User: The target is a DUF3168 domain-containing protein: MIEEVILNYLRENAFSCYMSMPEKPSGNFCILEKTGDSPDEGIYTAMLAVQSYGSSDFSAAQLSHFVVQAMLDADTLPEIVSCDLVTEYNFPDTTRKRPRYQAVFSITHY

The starting design is an 81-residue minibinder: DDEEEKEEIREELEFLYDQAQIIFQQQIYSLQQLKRYLEKINASGEVDLSAAIKFVEESIEELKEEMDEVMDEFDELIEEI

Predicted structure:
């Protein structure tokens, strides 16, 4: 599963990354969501969102920028053909009243 | 008054927590990049960089442990406010 590959990659780079909101989040952290996938014989194109949380808009933006830097290097993984940034924007979590940025990636993988 | 000052201190500690976390993450990422570069050269078979790779791997693990300790200290300080 490509989302598990990315989760492990980000965790090895010390991002506090999860597939769903942790029960007691502390510090900055990321939530991964696969928002789309288009399987084709032997090649897949996935859309994956990384939601970066921080204690302020500034901190969330810093984390998101660093996540983007790390994600653009993810094509060094054997499972990944390419990983491209589609968009990055301020995306506050109004339900939880938390600062948050969202970065969306298009991932071509095996 | 005292509660408002404690909340300001809490907010400052949370900001410092986030900054410390990012600094550690940046350091670990830099070492992962170095490790990846060494692995690429080692794979060519021209040189044996196994010891250098192991040293970098150990450095990454030590840094992760230090990060955990610092983050735990911040957690304790914030809870005591």

How does it sit?

Advisor: Its first helix makes most of the contacts. Binder Asp18 hydrogen-bonds to target Ser55 and Ser59, while binder Gln25, Gln26 and Tyr29 gather around target Phe66. All structures and outcomes here are computed, and none is confirmed by experiment.

User: Each step edits the parent sequence, the best binder so far. What does Y29E do?

Advisor: Tyr29 lies against target Asn13, Phe66, Gln69 and Ala70 and hydrogen-bonds to Asp73. The variant is a far poorer predicted binder, with no reliable placement, and is dropped. Glutamate probably sacrifices nonpolar contact while bringing a like charge near target Asp73.

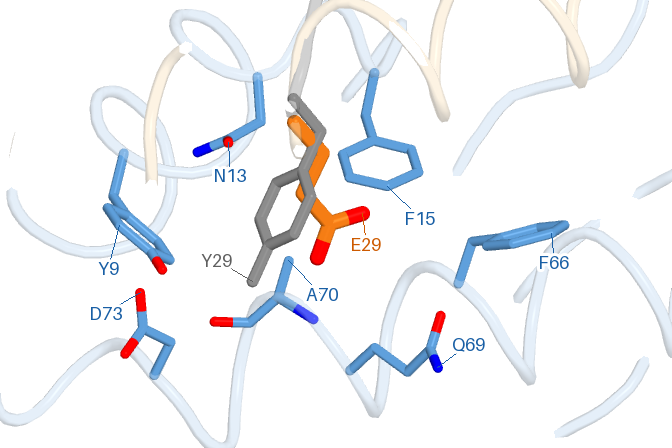
Y29E, old side chain gray and new orange, with target residues including Asn13, Phe66 and Asp73 in blue. In every panel, a dashed line is a polar contact in that particular model; the text counts only contacts that most of the models share.

User: And I28P+R36G?

Advisor: In the first helix, Ile28 rests on target Asn13 and Ala14, and Arg36 grazes target Thr76. By the model, this pair is far less likely to bind, so the parent sequence stays. No dependable pose emerges. Both replacements can destabilize a helix, and either could be responsible.

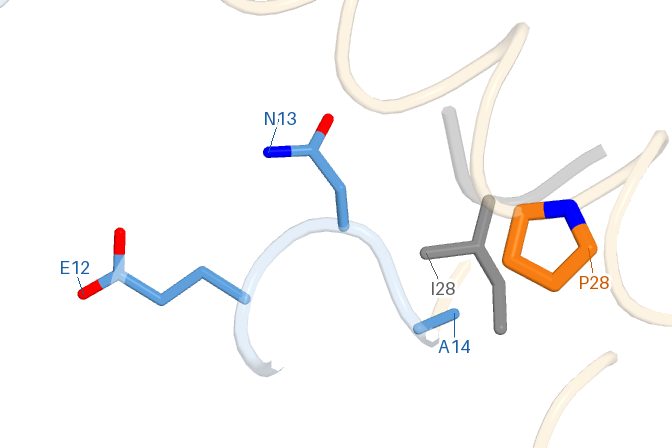
I28P beside target Glu12, Asn13 and Ala14.

User: What about Y17Q?

Advisor: Tyr17 leans on Gly27 in a target loop. The edit gives a better predicted binder and is kept. Gln17 only brushes target Ser26 and Gly27, but binder Asp75 gains a hydrogen bond to Ser26. Removing the ring may let that loop approach the second helix.

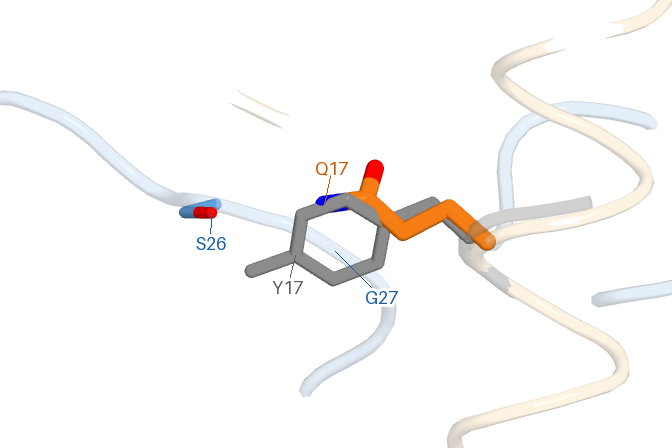
Y17Q beside target Ser26 and Gly27.

User: How does Q25I+Q26S fare?

Advisor: Both glutamines touch target Phe66, and Gln25 also hydrogen-bonds to target Asn28 and the Ala14 backbone. Binding becomes more likely, by the model, and both edits carry forward. Ile25 nestles against target Ala14, Phe15 and Phe66, and binder Ser26 still meets Phe66. Isoleucine plausibly suits this nonpolar patch, though neither edit is tested alone.

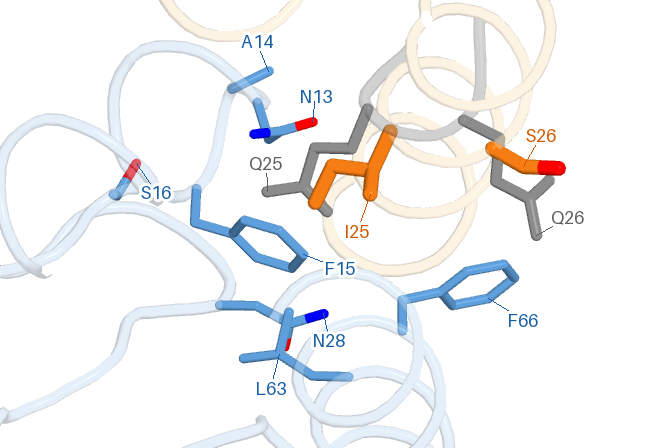
Q25I+Q26S with target residues including Ala14, Phe15 and Phe66.

User: And I23Q?

Advisor: Ile23, in the first helix, has no lasting contact with the target. Predicted binding is about the same, and the edit is left out. Gln23 finds no partner either, which probably explains the indifference.

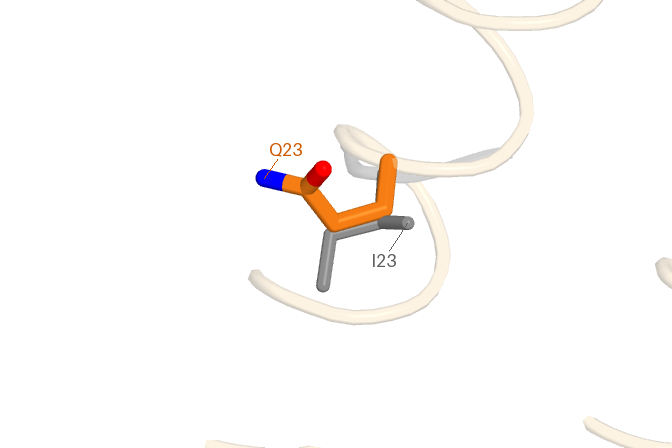
I23Q, with no target residue near enough to draw.

User: What happens with M67A+M71A?

Advisor: From the second helix, Met67 touches target Ala14, and Met71 skims target Ser26 and Gly27. The design is about as likely to bind, by the model, so the parent sequence stands. Neither alanine holds a target contact, suggesting that the methionines add little.

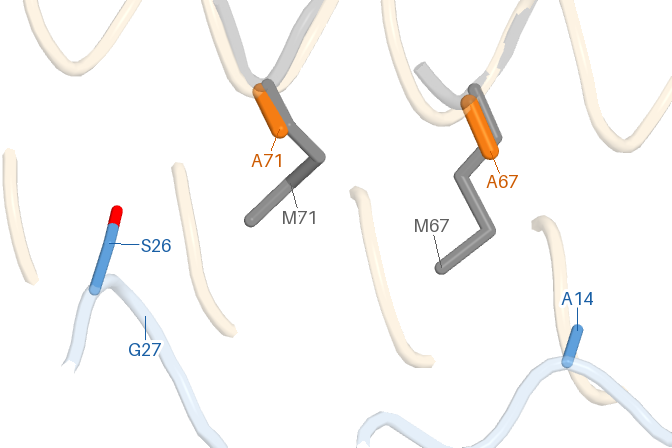
M67A+M71A with target Ala14, Ser26 and Gly27.

User: And R36V+M71Y?

Advisor: Arg36 now forms a salt bridge with target Asp73 and a hydrogen bond with Tyr9, while Met71 still skims the loop. This is a much poorer predicted binder and is discarded. Val36 loses contact, and Tyr71 engages target Ser26 and Gly27 as binder Gln17 lets go of them. The lost salt bridge or crowding at the loop could explain it.

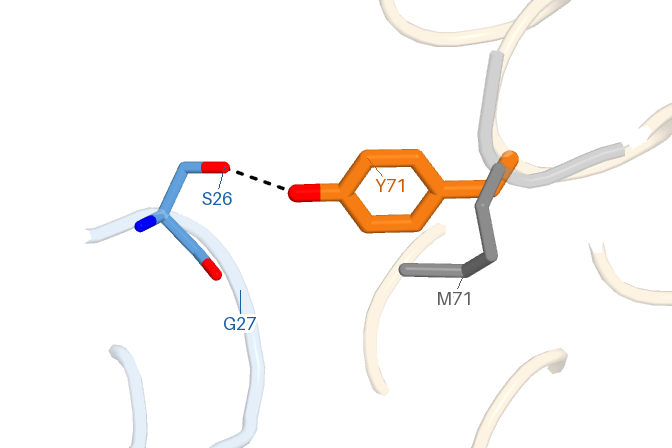
M71Y beside target Ser26 and Gly27.

User: What does E14D+Q17S do?

Advisor: Glu14 lightly touches target Ser55, while Gln17 now hydrogen-bonds to target Ser26 and rests on Gly27. The model makes this pair less likely to bind, and it is not kept. Asp14 settles against Ser55, but Ser17 only grazes Gly27. Serine may be too short to hold the loop, though the two effects cannot be separated.

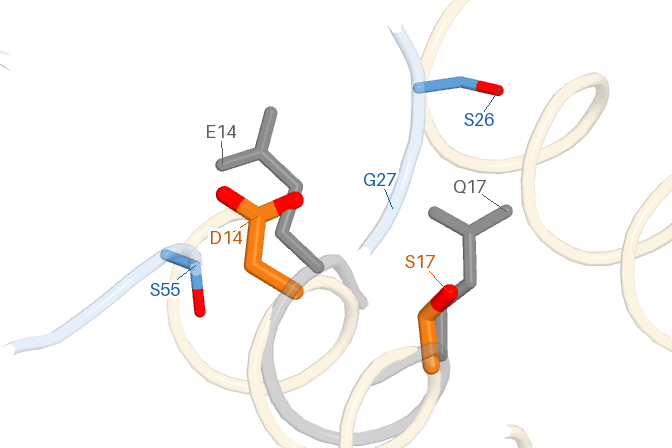
E14D+Q17S with target Ser26, Gly27 and Ser55.

User: And M67K?

Advisor: Met67 sits against target Ala14. Lysine yields a better predicted binder and joins the parent sequence. It keeps that contact, while binder Gln21 gains contact with target Gly27 and a hydrogen bond to Asn28. A long chain with a charged tip may suit this edge, but its own contacts do not explain the gain.

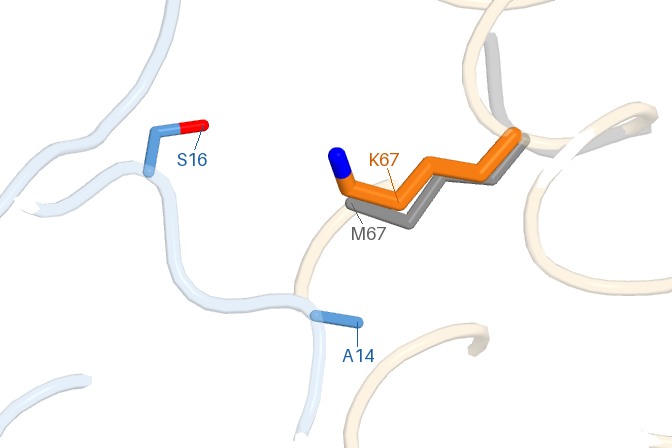
M67K beside target Ala14 and Ser16.

User: How about F15Q+D18L?

Advisor: Binder Phe15 lies on target Phe58, and Asp18 hydrogen-bonds to target Ser55, Ser59 and the Asn28 backbone. The result is a poorer predicted binder and is set aside. Gln15 bonds to Ser59, while Leu18 touches Asn28 and Ser59 without hydrogen bonds. Losing either the polar network or the aromatic contact could be the cost.

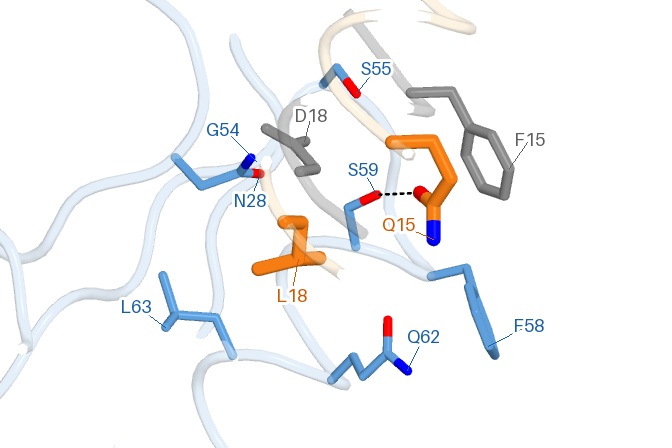
F15Q+D18L with target residues including Asn28, Ser55, Phe58 and Ser59.

User: And D18Q alone?

Advisor: Asp18 starts with those same bonds. The modelled likelihood of binding hardly moves, and aspartate stays. Gln18 retains hydrogen bonds to target Ser55 and Ser59, suggesting that they matter more here than a negative charge.

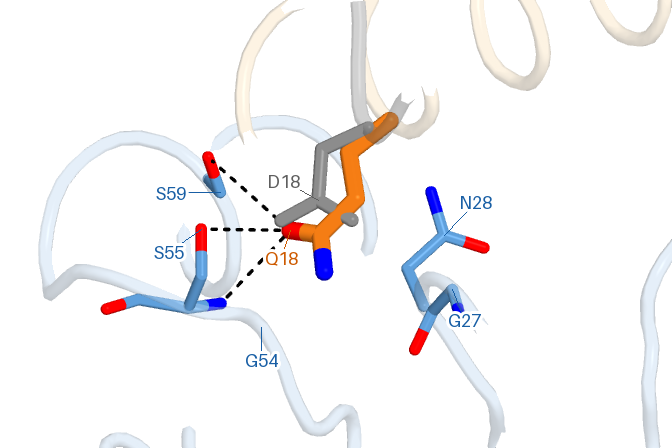
D18Q with target residues including Asn28, Ser55 and Ser59.

User: What about E14A+S30G?

Advisor: Glu14 just reaches target Ser55, and Ser30 has no regular target partner. This is a comparable predicted binder, leaving the parent sequence unchanged. Ala14 still brushes Ser55 and Gly30 stays out of contact, so both positions seem peripheral.

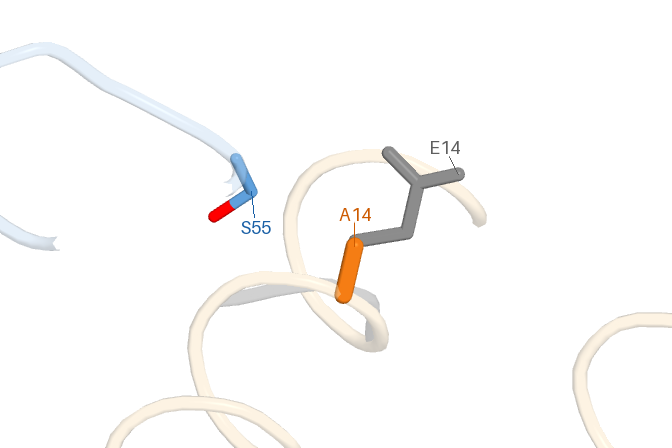
E14A beside target Ser55.

User: And Q17R+R36E?

Advisor: Gln17 rests on target Gly27, while Arg36 pairs with target Asp73 and touches Thr76. By the model, binding is far less likely, and both edits are dropped. Arg17 keeps the Gly27 contact and bonds to target Ser26, but Glu36 merely grazes Thr76. Reversing the charge near Asp73 is a plausible cause, though this step does not isolate it.

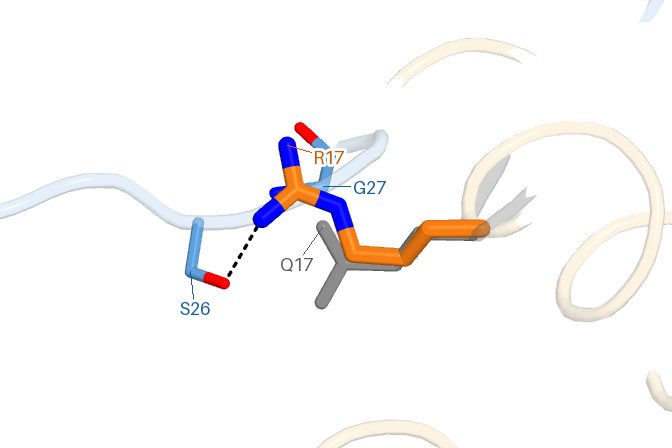
Q17R beside target Ser26 and Gly27.

User: What does I28V+Y29M do?

Advisor: Ile28 now touches target Asn13, while Tyr29 meets target Gln69 and bonds to Asp73. Together the edits make a better predicted binder and are adopted. Val28 contacts target Asn13 and Ala14, and Met29 spreads across target Asn13, Phe15, Phe66, Gln69 and Ala70. Binder Lys67 also gains a bond to the Ala14 backbone. Flexible methionine may fit this patch better than a rigid ring, although valine could contribute.

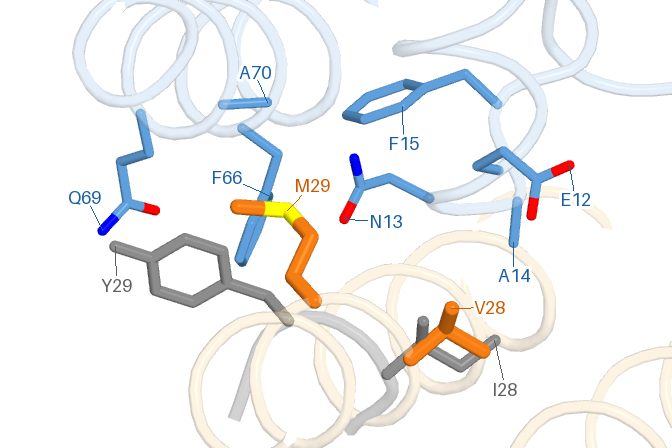
I28V+Y29M with target residues including Asn13, Ala14, Phe15 and Phe66.

User: And K67Y+D75E?

Advisor: Lys67 hydrogen-bonds to the target's Ala14 backbone, and Asp75 to target Ser26. The variant is much less likely to bind, by the model, and is rejected. Neither replacement keeps a stable contact, and binder Asp18 loses its bonds to the target backbone. Releasing the second helix may unsettle the first.

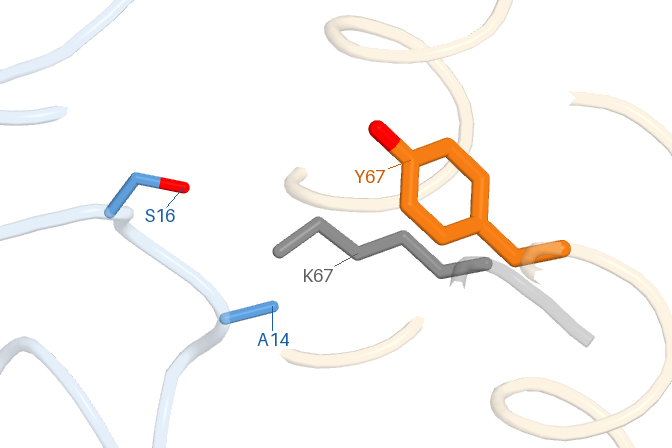
K67Y with target Ala14 and Ser16.

User: What about Q33R?

Advisor: Gln33, in the first helix, hydrogen-bonds to target Asp73. Predicted binding is essentially unchanged, so glutamine remains. Arg33 forms a salt bridge with the same aspartate, perhaps trading one polar contact for another of similar worth.

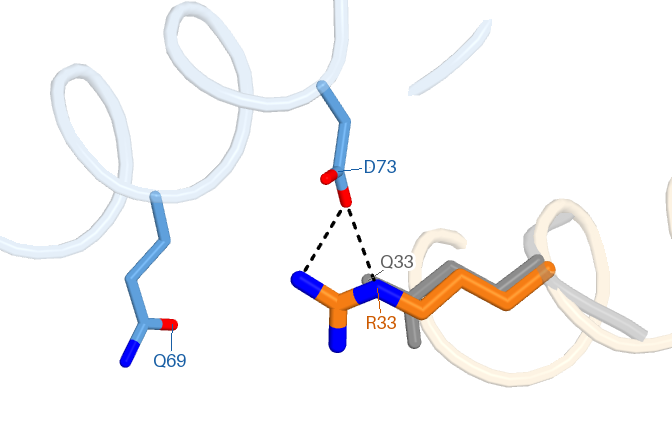
Q33R beside target Gln69 and Asp73.

User: Which design is best overall?

Advisor: The one carrying Y17Q+Q25I+Q26S+I28V+Y29M+M67K, a far better predicted binder than the start, with a confidently modelled interface: DDEEEKEEIREELEFLQDQAQIIFISQVMSLQQLKRYLEKINASGEVDLSAAIKFVEESIEELKEEKDEVMDEFDELIEEI

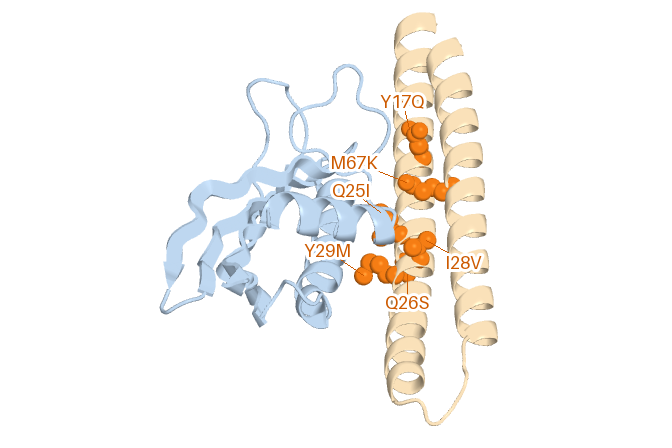
The final complex, target pale blue and binder pale orange, with side chains that differ from the start as orange spheres.

User: What does this target want from a binder?

Advisor: The predictions favor a helix with a nonpolar center, where binder Ile22, Ile25, Val28 and Met29 cover the patch around target Ala14, Phe15 and Phe66. Polar side chains flank it: glutamines at binder positions 17 and 21 by the target's Gly27 loop, aspartate or glutamine at 18 for target Ser55 and Ser59, and glutamine or arginine at 33 for target Asp73. On the second helix, they favor Lys67 and Asp75 as hydrogen-bond partners.

Binder Arg36 looks worth keeping, since every variant replacing it is a far poorer predicted binder, though each carries another edit. The predictions disfavor glutamate at binder position 29. On the weaker evidence of paired edits, they also argue against helix breakers in the first helix, acid at 36, serine at 17, leucine at 18, and tyrosine at 67 or 71.